An arginine on the last strand of the target, a DUF3168 domain-containing protein, lay against the third helix of an 81-residue minibinder. Around it, strands and loops offered a mixture of nonpolar side chains, positive charges and exposed backbone.

The target sequence was: MSVVRVQADPAPRLADWLETAMPSADIATGVPRNWSYDGRPLVVIADDSGPVQWPVKSDHTIRVTARAAGPDSARTVVRTAVGLLHTAKLTGIVISRSSGGVIGSRDSATSTYIASALMTIHARTEEL

The starting binder was: SERERMKRRIDELKKDLKKLLDKIIEAVDKGDKKEGYKNVRDMEKVLRELRKLAKKMGDEQALQDADDLEEMMKLAIRAMQ

In silico complex, binder last:
């Protein structure tokens, strides 16, 4: 019986790792339903996808987004999250240098500020 | 400082490894075994240098990256056969 290989799903693994490394923030792979700022920033790790080089690896643009009470705080949180992720030791994931700067905006629905940054990663295919 | 130079060298070696891996994968896609194995030999040399420097620096993340890149190379070699 042949070994089955599958494309990696790195965002949850990055989020789980960051959750341990950054206890000052809530970490998720999407904005939780009914989320509001409660004194703790939210960091969302989203996978914007990328080229697949089957059966070896896929490349992923990872969007790291922080929500916080102020624009400077949001920028600091995302910069901190990206910096920590560059130190991550995750089997099968090789993190490349961040390709984008920090972009900020405001979310009027929650009266919070958003900052985002992009990272590129190489994720090895996995065995089932 | 010397430590800063070694960290930059580690980053350069990782970049070189990624380029070599891409070339190996491209060679597999084209069925060009000769070019594929040539780049494998080059990549093995760079992997040895990276591990030596990462060990000297105590850079555990770089050592993990080397292991991951080597496993990706092995998958490409298997696909070439």
């Amino acid at each position: 019986m042949s070994v089955v290989r599958v494309q990696a799903d790195p965002a949850p693994r990055l989020a789980d790792w960051l959750e341990t490394a950054m206890p000052s923030a809530d970490i998720a792979t999407g904005v939780p339903r009914n989320w509001s700022y409660d004194g703790r920033p939210l960091v969302v790790i989203a996978d914007d996808s990328g080229p697949v080089q089957w059966p070896v690896k896929s490349d992923h643009t990872i969007r790291v987004t922080a929500r916080a009470a102020g624009p400077d705080s949001a920028r600091t949180v995302v910069r901190t999250a990206v910096g920590l992720l560059h130190t991550a030791k995750l089997t099968g994931i090789v993190i490349s240098r961040s390709s984008g700067g920090v972009i900020g905006s405001r979310d009027s629905a929650t009266s919070t500020y958003i900052a985002s940054a992009l990272m590129t990663i190489h994720a090895r295919t996995e065995e089932l | 400082s010397e430590r800063e130079r070694m960290k930059r060298r580690i980053d350069e070696l990782k970049k070189d490894l990624k380029k070599l891996l891409d070339k190996i994968i491209e060679a597999v896609d084209k069925g060009d075994k000769k070019e594929g194995y040539k780049n494998v030999r080059d990549m093995e040399k760079v992997l040895r240098e990276l591990r030596k420097l990462a060990k000297k620096m105590g850079d555990e993340q770089a050592l993990q990256d080397a292991d991951d890149l080597e496993e990706m190379m092995k998958l490409a070699i298997r696909a070439m056969q």

All structures and binding changes described here were computed, not observed in an experiment.

The first mutant was Lys18Arg + Asp68Met + Glu71Gln. In the starting binder, Lys18 on helix 1 hydrogen-bonded to target Ser96. On helix 3, Asp68 lay against target Thr91, Gly92 and Val94 and hydrogen-bonded to the Gly92 backbone, while Glu71 rested on target Arg124. The mutant was predicted to be a far weaker binder, and no reliable pose emerged. A methionine side chain could not have kept the aspartate's hydrogen bond, but no single substitution could be blamed.

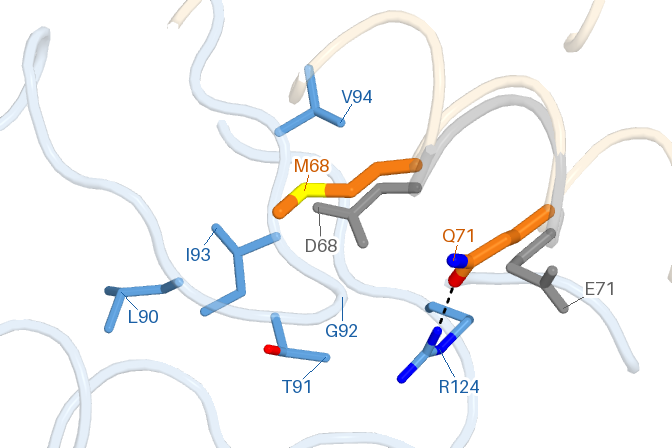
Asp68Met and Glu71Gln are shown with old side chains in gray, new ones in orange, and target Leu90 to Val94 and Arg124 in blue. Only one of the repeated predictions is pictured each time, with dashes for its possible hydrogen bonds; only those that persist from model to model count as bonds in the text.

Lys52Glu reversed a charge on helix 2, at a position with no lasting contact with the target. When it was introduced, the modelled complex was about as tight as before. The glutamate also stayed clear of the target, which probably explained the indifference, and the starting design remained the running best.

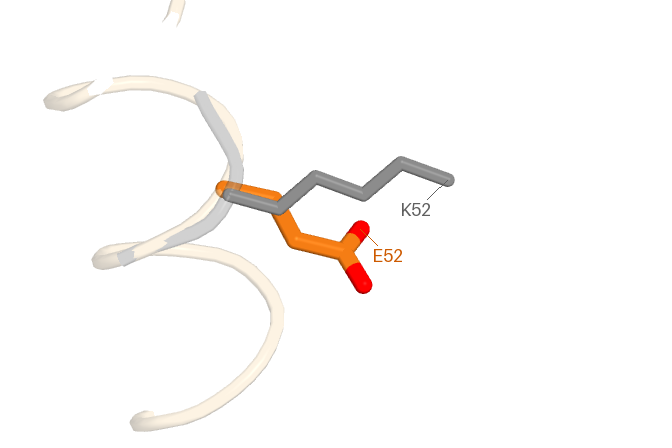
Lys52Glu is shown with no target residue near enough to be drawn.

Leu21Met altered a helix 1 leucine that leaned on target Lys57. The prediction was an impairment, and the mutant was set aside. Its position on the target was uncertain; perhaps branched leucine supported the lysine's hydrocarbon stem better than flexible methionine could.

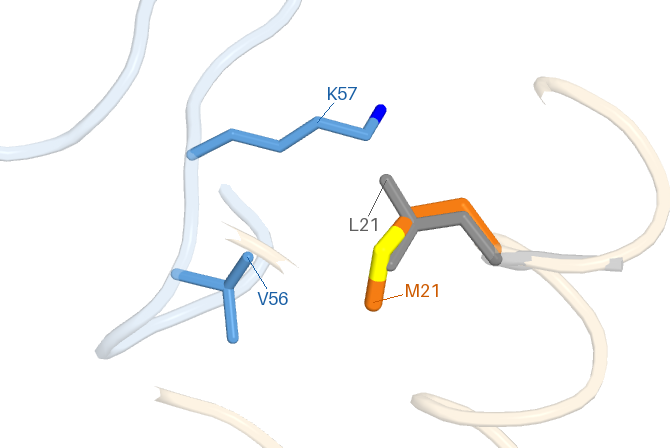
Leu21Met is laid onto the earlier pose beside target Val56 and Lys57.

Met72Leu made the opposite exchange on helix 3, where methionine nestled among target Val56, Lys57, His122 and Arg124. In predicted binding, this mutant was severely impaired. No dependable pose was found, and methionine was retained. Leucine, shorter and branched, may have lacked the reach to span these strand residues.

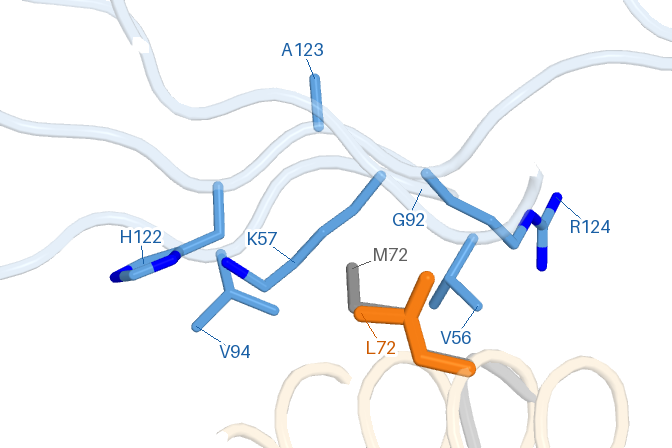
Met72Leu is laid onto the earlier pose among target residues including Val56, Lys57, His122 and Arg124.

Next, Asp68Ser was examined, shortening the side chain that met target Thr91, Gly92 and Val94. Predicted binding was enhanced, and the mutant became the running best. Serine touched only Gly92 but preserved the hydrogen bond to its backbone. Elsewhere, binder Gln61 gained a hydrogen bond to the backbone of target Ala88, and binder Met72 reached target Ala123. The smaller residue may have let helix 3 settle more favorably in this design.

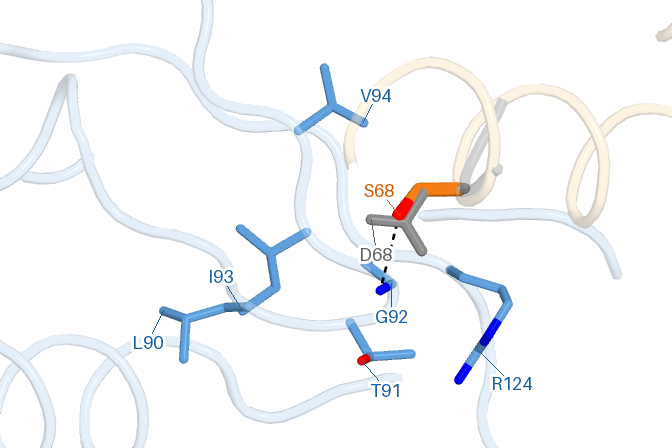
Asp68Ser is shown beside target Leu90 to Val94 and Arg124.

Leu69Val trimmed the neighboring helix 3 residue, which pressed against target Val94. In this mutant, modelled recognition of the target was far poorer than in the running best, and the binder could not be placed with confidence. Valine was plausibly too short to maintain the nonpolar contact, and it is also less suited to a helix.

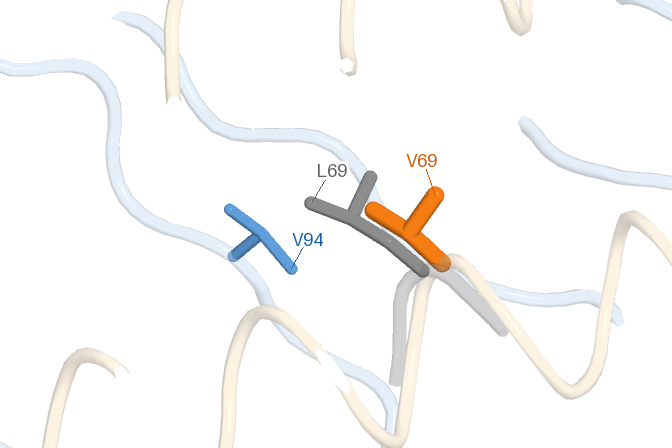
Leu69Val is laid onto the earlier pose next to target Val94.

Leu75Arg put a charge on helix 3 where leucine had lain against target Arg5, Val56 and Arg124. As a variant of the running best, it was expected to bind far more weakly. There was no trustworthy pose to inspect, but repulsion from the target arginines and the loss of a compact nonpolar contact were both reasonable explanations.

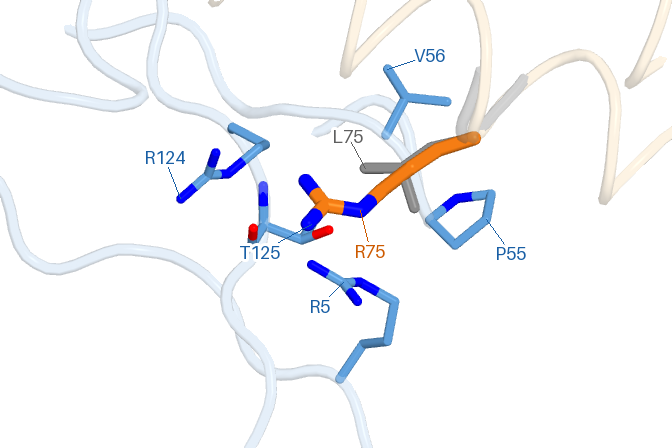
Leu75Arg is laid onto the earlier pose near target Arg5, Pro55, Val56, Arg124 and Thr125.

Gln61Leu replaced a helix 3 glutamine that hydrogen-bonded to the backbone of target His86 and Ala88 and touched Thr87 and Lys89. With this substitution the computed complex was weaker, so glutamine stayed. Leucine still met Thr87 and Lys89 but formed neither hydrogen bond, suggesting that this stretch of backbone needed a polar partner.

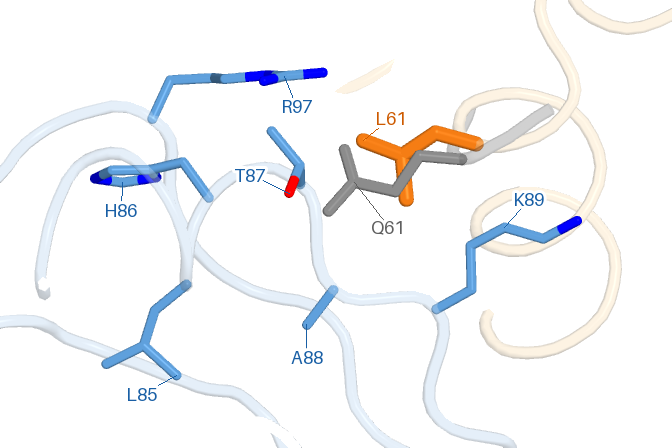
Gln61Leu is shown with target Leu85 to Lys89 and Arg97.

Lys18Ile changed a helix 1 lysine that, in the running best, rested on target His122. The prediction was a large improvement, and the substitution was carried forward with Ser68. Isoleucine kept the His122 contact, while binder Asp22 gained a hydrogen bond to target Gln53 and came close to the like charge of target Asp59. A nonpolar side chain probably suited the histidine ring better, and shedding a positive charge near a basic surface may also have helped.

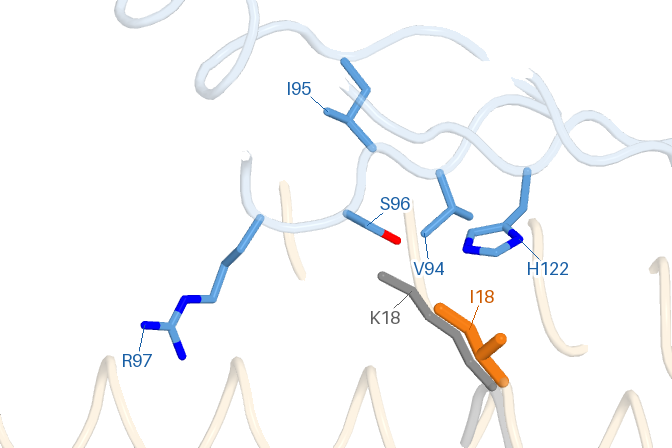
Lys18Ile is shown with target Val94 to Arg97 and His122.

Ser68Asp restored the original residue where serine had touched target Gly92 and bonded to its backbone. Predicted binding was essentially unchanged, and the running best kept serine. Aspartate retained those contacts, touched target Thr91 and formed a salt bridge with target Arg124, but binder Glu71 lost its own bridge to that arginine. The exchange may have cancelled out; serine's earlier advantage was not apparent with Ile18 present.

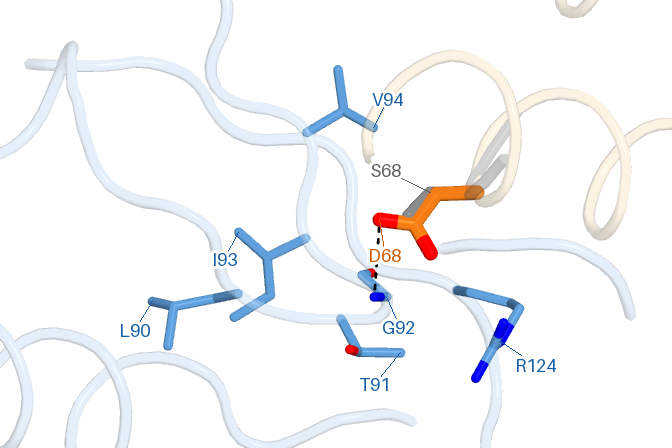
Ser68Asp is shown near target Leu90 to Val94 and Arg124.

Lys15Asp + Val28Lys + Ser68Asp was then examined. On helix 1, Lys15 sat near the like charge of target Arg97 and Val28 had no consistent partner; on helix 3, Ser68 bonded to target Gly92. The combination enhanced computed binding and became the running best. Asp15 formed a salt bridge with Arg97, Lys28 hydrogen-bonded to the backbone of target Trp54, and Asp68 again took over the Arg124 bridge from Glu71. Binder Lys14 gained a hydrogen bond to the backbone of target Ile95, and binder Gln61 shifted its packing from target Lys89 to Ala88. Since Ser68Asp alone had been neutral, the gain probably involved one or both helix 1 substitutions, whose shares could not be separated.

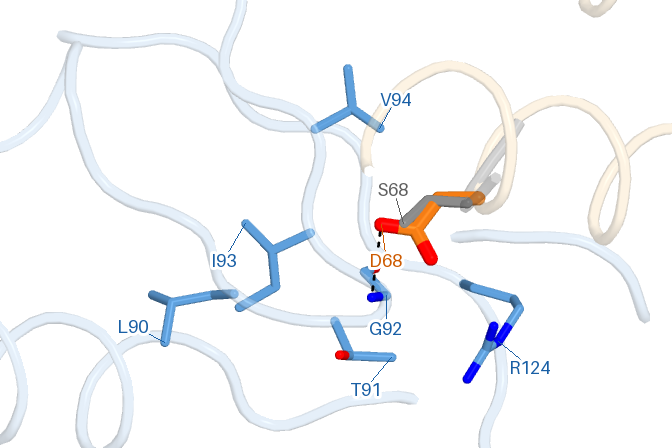
Ser68Asp, one substitution of the combined mutant, is shown with target Leu90 to Val94 and Arg124.

Asp65Thr altered a helix 3 aspartate that only grazed target Ile93 and Val94. Predicted recognition was far poorer than in the running best. The binder adopted a different pose, with threonine brushing target Val56. The aspartate's faint contacts did not explain so large a loss.

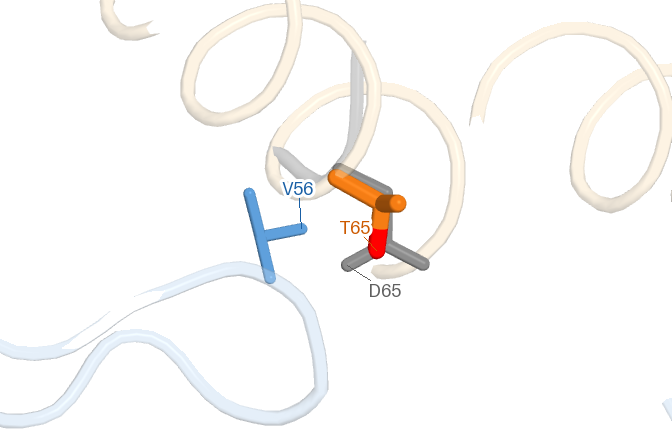
Asp65Thr is shown near target Val56, with the old binder laid onto the new pose.

Glu71Gln removed the charge from a helix 3 residue that by now only skimmed target Arg124. The mutant was modelled as an about equally effective binder and was not adopted. Glutamine made the same marginal contact, and with binder Asp68 supplying the salt bridge, the charge at position 71 seemed dispensable.

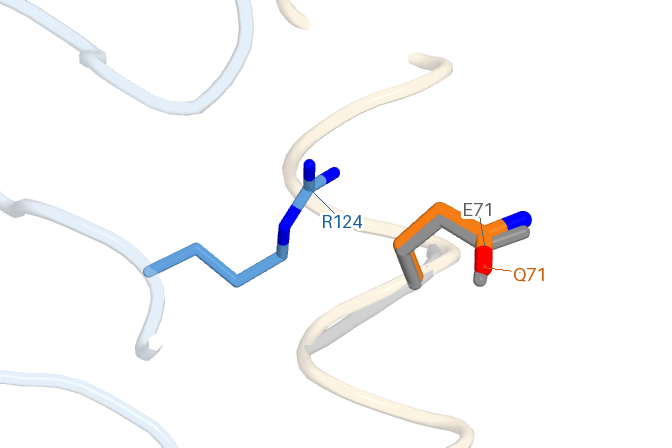
Glu71Gln is shown beside target Arg124.

Arg8Met replaced a helix 1 arginine in glancing contact with target Arg97. When it was introduced, the predicted strength of the complex was much the same, and the running best stood. Methionine found no steady partner, consistent with a position at the fringe of the interface.

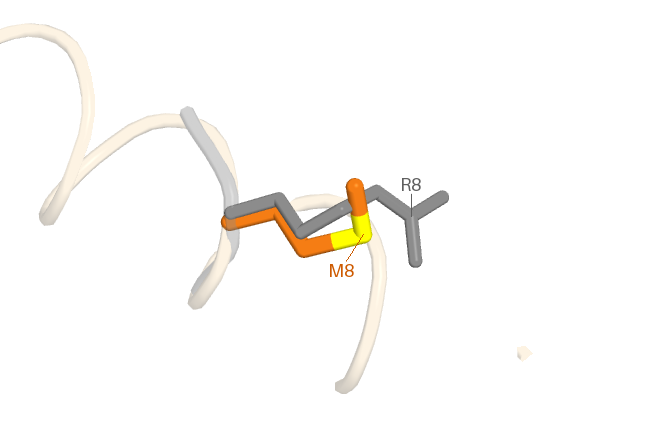
Arg8Met is shown with no target residue within drawing range.

Leu75Gly removed the helix 3 side chain lodged against target Arg5, Val56 and Arg124. A severe impairment was predicted. Glycine scarcely reached Val56, and closer contact between binder Glu71 and target Arg124 did not compensate. Glycine may also have loosened the helix, but together with Leu75Arg the result pointed to a need for nonpolar bulk here.

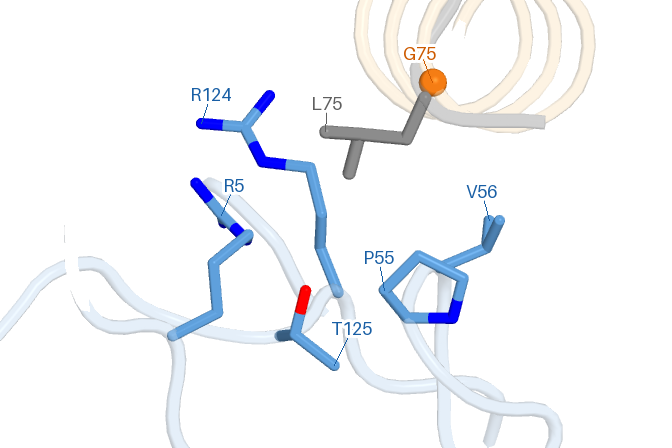
Leu75Gly is shown with target Arg5, Pro55, Val56, Arg124 and Thr125.

Asp65Phe placed an aromatic ring where aspartate had lightly touched target Ile93 and Val94. In computed binding, the mutant was greatly impaired. Phenylalanine lay instead against target Pro55 and Val56. Binder Lys14 lost its bond to target Ile95, binder Ile25 left target Lys57, and binder Asp22 moved away from target Asp59. Both replacements at position 65 thus ended up near Val56, hinting that aspartate helped to favor one docking arrangement over others.

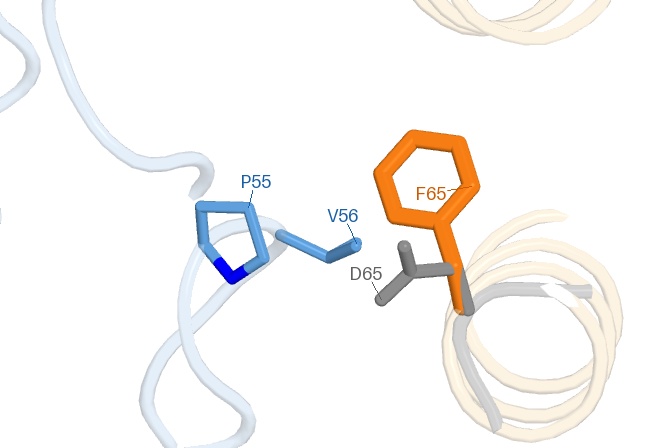
Asp65Phe is shown near target Pro55 and Val56, with the old binder laid onto the new pose.

The best design overall was Lys15Asp + Lys18Ile + Val28Lys relative to the start, position 68 having returned to aspartate. It was predicted to bind far better than the starting design, and its interface was modelled with confidence.

Its sequence was: SERERMKRRIDELKDDLIKLLDKIIEAKDKGDKKEGYKNVRDMEKVLRELRKLAKKMGDEQALQDADDLEEMMKLAIRAMQ

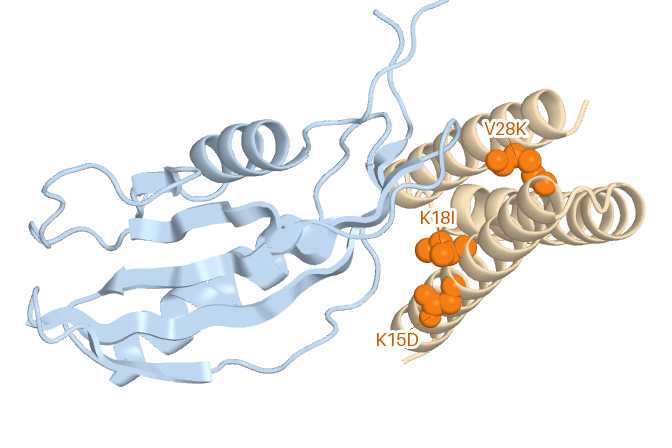
The whole final complex is shown with the target in pale blue, the binder in pale orange, and the side chains of Lys15Asp, Lys18Ile and Val28Lys as orange spheres.

The predictions favored a binder with a closely fitted nonpolar center. On helix 3, this meant Leu69 against target Val94, the long Met72 across target Val56, Lys57 and Arg124, and Leu75 against target Arg5, Val56 and Arg124. On helix 1, it meant Ile18 on target His122 and Leu21 on target Lys57. Around that center they favored polar partners for the target's backbone: glutamine at binder position 61, and serine or aspartate at 68. An acid at 15 facing target Arg97 and a lysine at 28 reaching target Trp54 were supported only in combination, while binder positions 8, 52 and 71 tolerated the substitutions tried. The changes to avoid were reshaping the side chains at 21, 69 and 72, even conservatively, placing arginine or glycine at 75, removing the amide at 61, and replacing Asp65, however slight its contacts appeared.